# Side-chain replacements in a nanobody directed at a DUF86 protein

Target, a DUF86 domain-containing protein from candidate-phyla bacteria: MKAAKKDYGVYLHDIVSAIGKIRAYTKESRDLFFKDEKTQDAVIRQFSIVGEAAAKLPSSMKGQYAEIPWKQIIGMRNIIVHDYSEIDLTTIWDTIEKGLPVLEKTVVAMLKNLSK

Starting nanobody: QVQLVESGGGSVQAGGSLRLSCAASGQLTLRYAIGWFRQAPGKEREGVAALKNSWLLTYYADSVKGRFTVSLDNAKNTVYLQMNSLKPEDTALYYCAAASRGSSGVFDPELYDYWGQGTQVTVSA

A model of the two together, with the target as the first chain:
């Protein structure tokens, strides 16, 4: 360990919780997401939480799960927040459909490995 | 500002494999989409595969699913198109393209801002 042991399970739980909130907010409806600005804002906040929690995980832990695009997950907050011309709603929705299930499965596996 | 240079084209017999490379000069930020397009003689340009740098989401035309794979090497700033089980109908001029903003139509060439010069792929029976 490069630093004192930390409870990385908290950050993994934060990721799982944020994914669950995204699903609850969107109700699996693309139409709701594209039409409802309040839902968009709530989803965007949860993606920022995912990125922040992922950033706090050690590089060695993330390296054991290299199939996950950790760099892009951590940086997605910048795409959403710092694109001062527009928010790319289609990319956010594609991430909900294609990315979140893979990340959730991996984070659940990471939690099980921590409890060993 | 991004410049794209394709390489890896060539001739191969049906059933063979080729790997195309798209080297980007300039930084591919997380909001870029990279698309592979192809144009056969007498046909319209069509999207083949795409990668959104946000979460490395991948997209494939139905005609190439299971045979082609798009990927990104962050360290080399290079996007790859691995083409397996090639067929004569895959013969075309292949282009790499980049959109500097998110794109709702990953296979719509009008949404791509930067284009390479193209690399020829020829698949003989």

The site was largely helical. Nanobody W55, in CDR2, lay among target residues including F47, I73, M76, L100 and L103, while polar nanobody side chains met target Q72, D83, T91 and D94. Numbering is sequential along each chain, and all replacements are in the nanobody.

All structures and outcomes here are predictions, with no experimental measurements behind them. Each variant was made from, and compared with, the working design, meaning the best one so far.

## Y59->D

Y59, in CDR2, hydrogen-bonded to target D94 and packed against D94 and K98. Our calculations indicated that Y59->D disfavored complex formation. The aspartate only grazed K98, and CDR1 lost contacts too. A short acid probably cannot replace the ring and may repel D94.

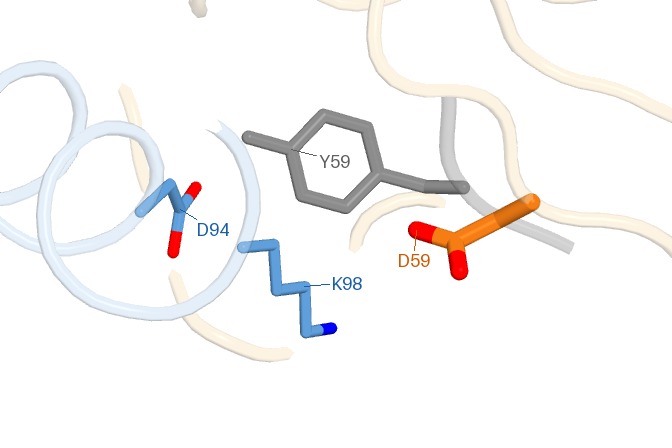
Y59->D beside target D94 and K98, with the old side chain gray, the new one orange and target residues blue. These views use one predicted model apiece and draw its polar contacts as dashes; the discussion ignores those that don't recur across predictions.

## L30->N/R31->G/S103->F

In CDR1, L30 packed against target Q72, G75 and I79, and R31 formed a salt bridge with target D83. S103, in CDR3, grazed target D88 and T90. The replacements had little effect on predicted binding and were set aside. N30 and G31 only brushed I79, and F103 brushed D88, suggesting that the original CDR1 contacts were dispensable.

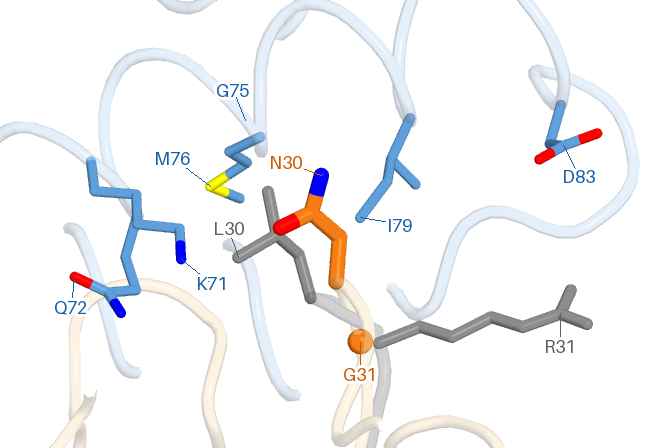
L30->N/R31->G near target Q72, G75, I79 and D83.

## S103->F

Here only S103, at the edge of the interface near target D88 and T90, was replaced. The computed result was parity with the working design, which was retained. The ring apparently found little to pack against, and the R31 salt bridge to target D83 disappeared without evident cost.

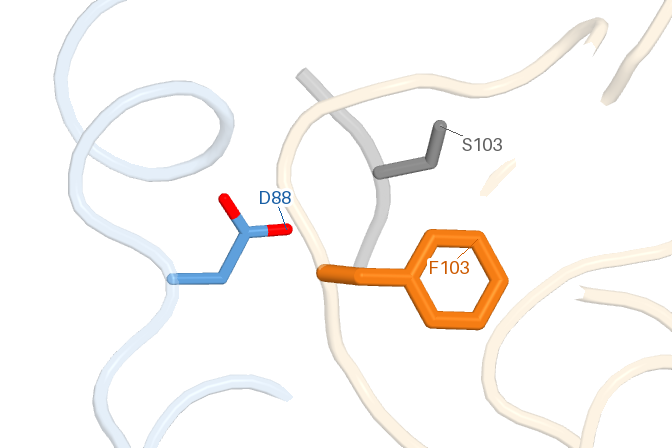
S103->F beside target D88.

## N53->I/L56->F/S103->N

In CDR2, N53 hydrogen-bonded to target Q72, and L56 packed against target P69 and Q72; S103 was peripheral. In the model, this combination appeared to compromise binding severely, leaving no reliable placement of the nanobody. Isoleucine cannot supply the side-chain hydrogen bond and phenylalanine may crowd the helix, but their effects were not separated.

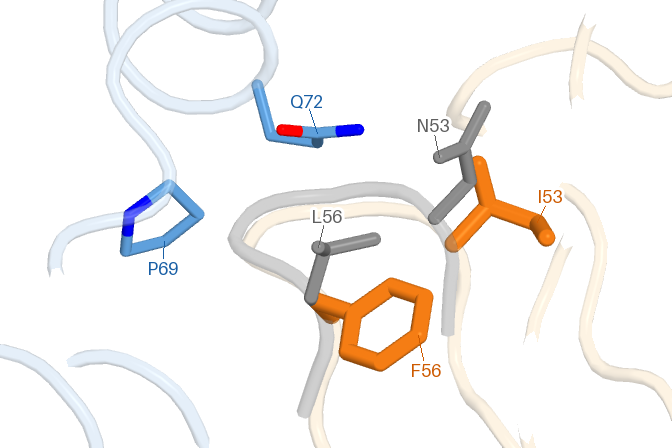
N53->I/L56->F near target P69 and Q72.

## R31->N/W55->G/L56->A

These replacements shortened R31, the partner of target D83; W55, seated in the hydrophobic patch; and L56, beside target P69. Our calculations indicated that they strongly disfavored complex formation, and no dependable binding mode emerged. Removing the large indole was the likeliest cause, although it was not tested alone.

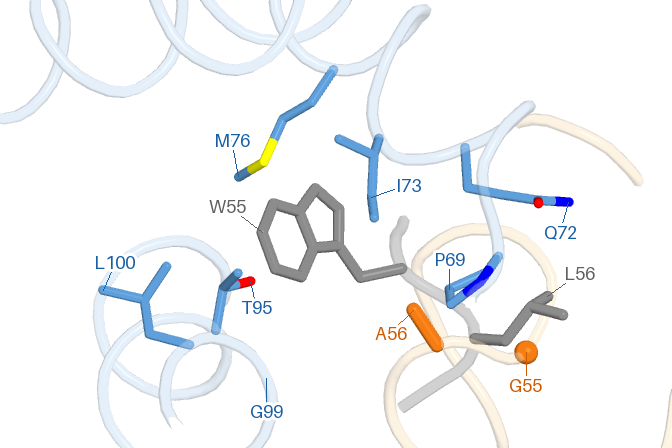
W55->G/L56->A laid onto the earlier design's pose, near target P69, Q72, I73, M76 and L100.

## S54->F/A99->K/S103->F

S54, in CDR2, lightly touched target M76, T91 and T95. In CDR3, A99 had no stable contact and S103 grazed target D88 and T90. The replacements improved predicted binding, and this variant became the working design.

F54 packed against target M76, I80, I87 and T91, and F103 reached I87. Nanobody R31 also paired with target E86, and S104 with target D88. Because K99 made no stable contact and S103->F alone had been neutral, F54 covering nonpolar surface is the most plausible, though unproven, explanation.

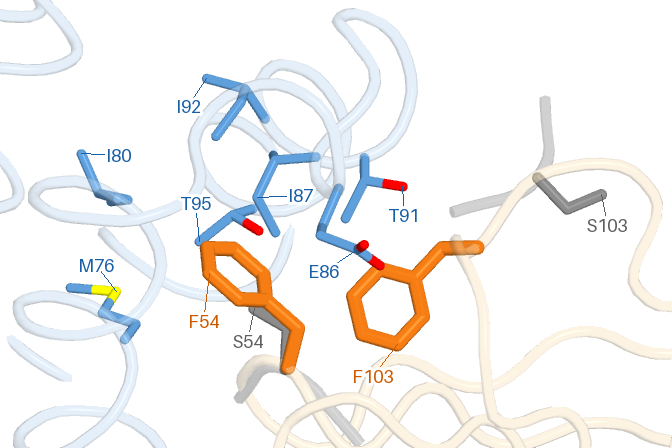
S54->F/S103->F among target M76, I80, I87 and T91.

## K52->Y/N53->Q/S104->R

K52 and N53 of CDR2 and S104 of CDR3 hydrogen-bonded to target T91, Q72 and D88, respectively. The computed result was a large loss relative to the working design. Q53 kept its bond and R104 formed a salt bridge with D88, but Y52 scarcely reached T91 and nanobody L30 lost its packing. The new charge pair evidently could not compensate.

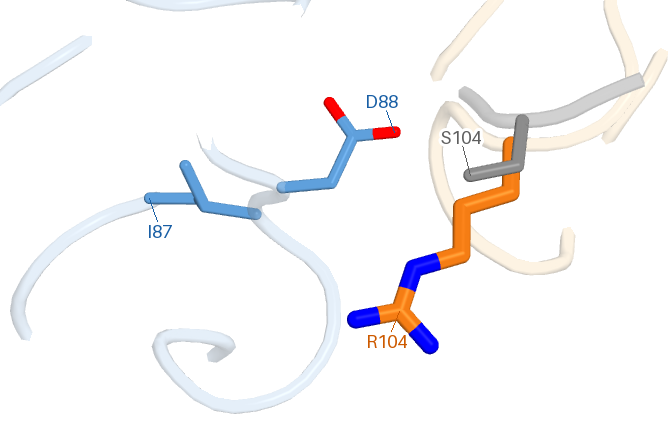
S104->R beside target I87 and D88.

## N53->S/L56->I/Y59->G

All three positions were in CDR2: N53 bonded to target Q72, L56 rested on target P69 and Q72, and Y59 engaged target D94. The combination appeared to compromise modelled binding heavily, and the complex could not be placed with confidence. Serine may be too short to reach Q72, and glycine offers D94 no side chain, so both flanks of the loop may have loosened.

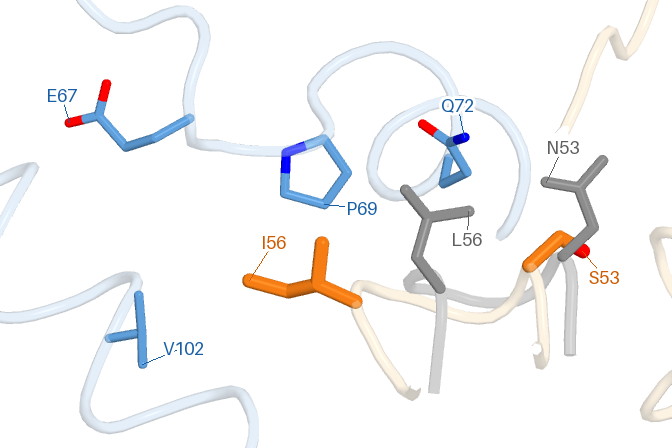
N53->S/L56->I near target P69 and Q72.

## Y59->L

Y59 both packed against and hydrogen-bonded to target D94. Our calculations indicated that Y59->L strongly disfavored complex formation. Leucine made no lasting target contact. Since aspartate had also fared poorly, the position seemed to need tyrosine's combination of reach, flat ring and hydroxyl.

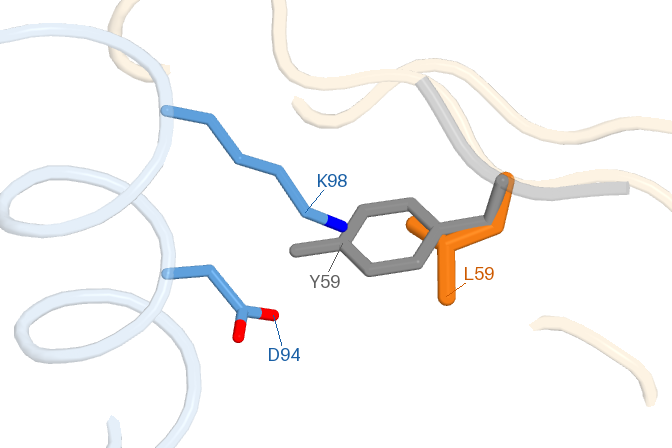
Y59->L beside target D94 and K98.

## S100->T

S100, in CDR3, only brushed target E86. S100->T left predicted binding essentially unchanged and was not adopted. Threonine had no stable partner, consistent with a peripheral position, and nanobody R31 lost its salt bridge to E86 without apparent penalty.

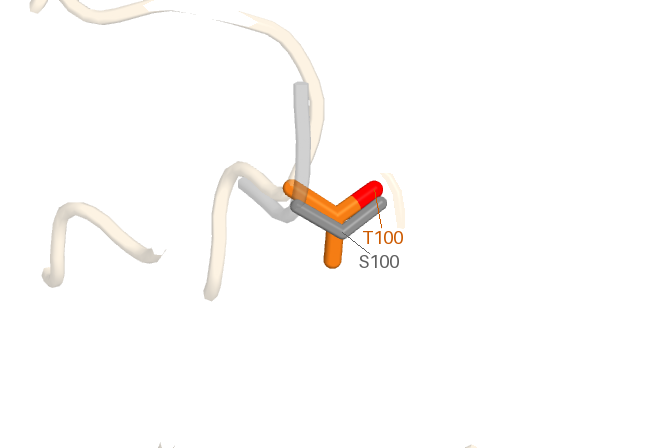
S100->T, with no target residue close enough to be drawn.

## L30->N/L56->A/L111->G

L30 packed against target Q72, G75 and I79, and L56 against target P69 and Q72. L111, in CDR3, had no stable target contact. The computed result was a gain, and the variant became the working design.

N30 hydrogen-bonded to the backbone of Q72 while keeping contact with G75 and I79. A56 still touched Q72, and nanobody N53 now packed there too. A closer fit around Q72 may explain the gain, but no replacement was isolated, and N30 had made no such bond in its earlier combination.

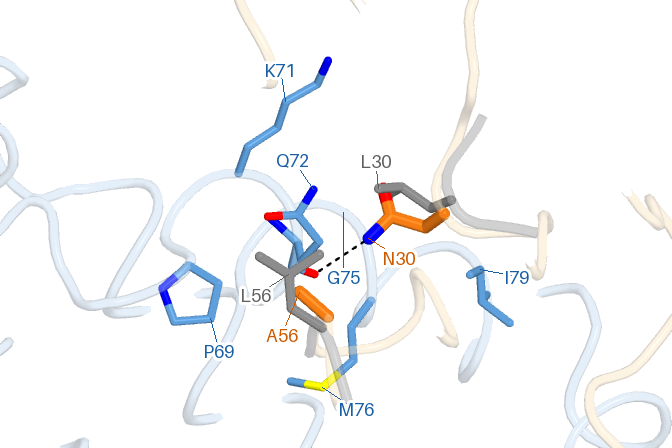
L30->N/L56->A near target P69, Q72, G75 and I79.

## F103->Y

In the working design, F103 packed against target T91. F103->Y appeared to boost modelled binding and was carried forward. Tyrosine contacted both T91 and I87 of the target. No hydrogen bond was seen for its hydroxyl, so better seating of the ring at this partly polar edge is the likelier reason.

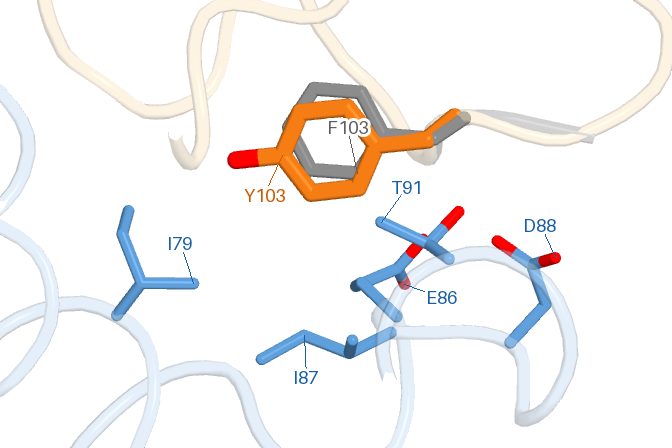
F103->Y near target I87, D88 and T91.

## K52->V

K52 packed against target T91 and hydrogen-bonded to it. Our calculations indicated that K52->V strongly disfavored complex formation. Valine hardly touched T91, and nanobody N30 lost its contacts, although others formed elsewhere. Like tyrosine before it, valine lacks the flexible, amine-tipped chain that probably held the loop in register.

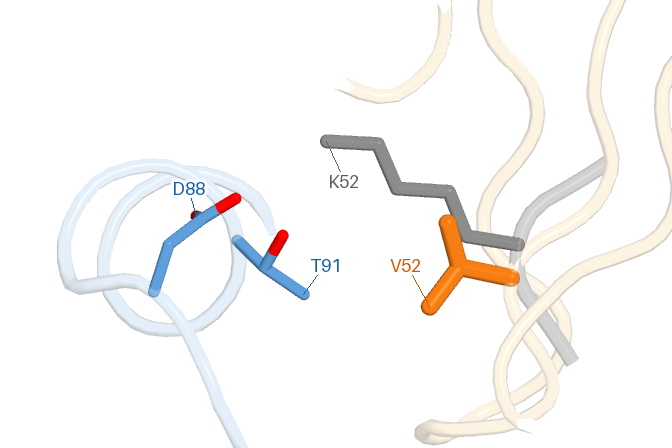
K52->V beside target D88 and T91.

## L28->F/N53->D/Y59->R

L28, in CDR1, had no stable target contact, whereas N53 engaged target Q72 and Y59 engaged target D94. The replacements greatly weakened predicted binding. D53 kept the hydrogen bond, but F28 and R59 found no steady partner, and nanobody N30 lost its contacts. Losing Y59 could account for much of this, as arginine did not pair with D94 despite its opposite charge.

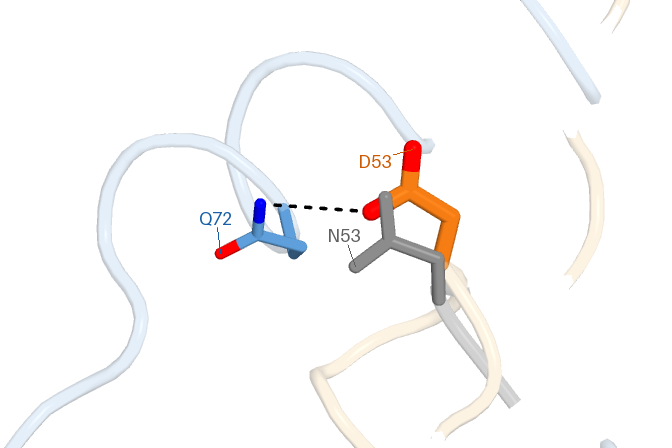
N53->D beside target Q72.

## N53->G

N53 hydrogen-bonded to and packed against target Q72. The computed result for N53->G was a large loss, with no credible binding mode. Glycine removes the amide and may also loosen the loop bearing F54 and W55. Among the replacements at position 53, only glutamine and aspartate had preserved the bond and a defined complex, and both of those variants still fared badly.

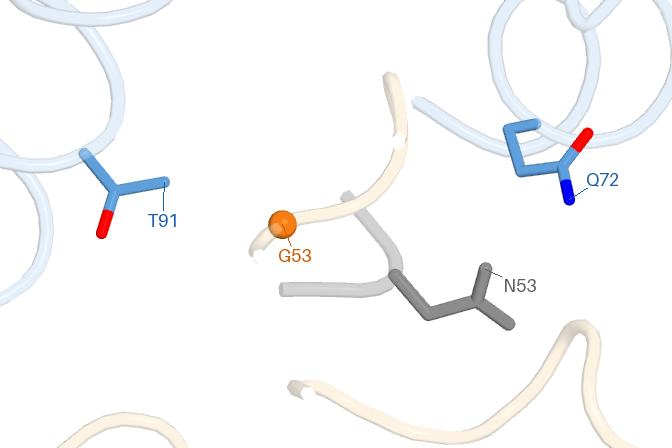
N53->G near target Q72 and T91.

## N30->L/W55->G/Y103->G

N30 bonded to the backbone of target Q72, W55 filled the hydrophobic patch, and Y103 covered target I87 and T91. The combination appeared to compromise modelled binding severely, and no trustworthy complex was obtained. Leucine had been tolerated at position 30, so stripping away the two aromatic side chains, especially W55, was the probable cause.

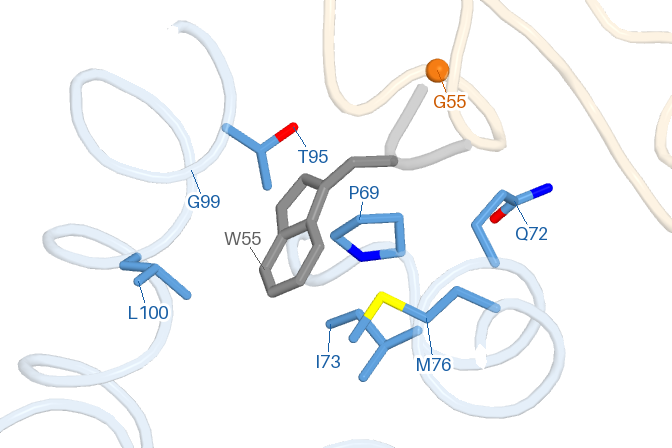
W55->G laid onto the earlier design's pose, near target I73, M76, T95, G99 and L100.

## The resulting design and what the target favors

The best design carried L30->N/S54->F/L56->A/A99->K/S103->Y/L111->G. It was predicted to bind far better than the starting nanobody, with a confidently modelled interface.

Final nanobody: QVQLVESGGGSVQAGGSLRLSCAASGQLTNRYAIGWFRQAPGKEREGVAALKNFWALTYYADSVKGRFTVSLDNAKNTVYLQMNSLKPEDTALYYCAAKSRGYSGVFDPEGYDYWGQGTQVTVSA

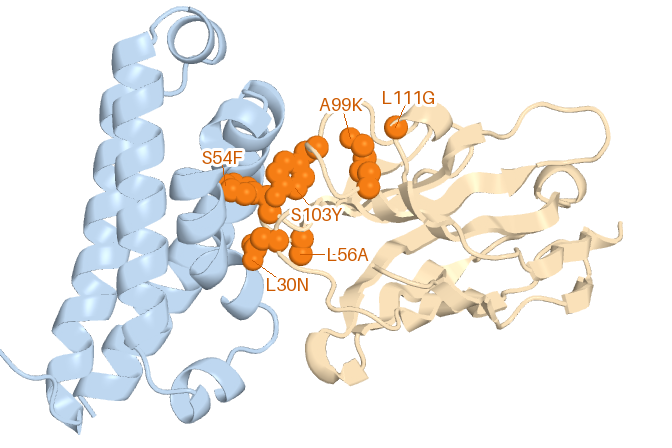
The final complex, with the target pale blue, the nanobody pale orange and side chains that differ from the start as orange spheres.

The predictions favor an aromatic core in CDR2, with W55 against target F47, I73, M76, L100 and L103, and F54 against target M76, I87, T91, I92 and T95. Around it they favor specific hydrogen-bonding side chains: K52 for target T91, N53 for target Q72, and Y59 for target D94. At the margins, tyrosine suits position 103, while asparagine at 30 and alanine at 56 were favored as part of a combination.

The predictions argue against shrinking W55 to glycine or replacing K52, N53 or Y59, even where a complementary charge looks attractive. Peripheral salt bridges, such as those of nanobody R31, seemed to matter little beside the packing and hydrogen bonds of CDR2.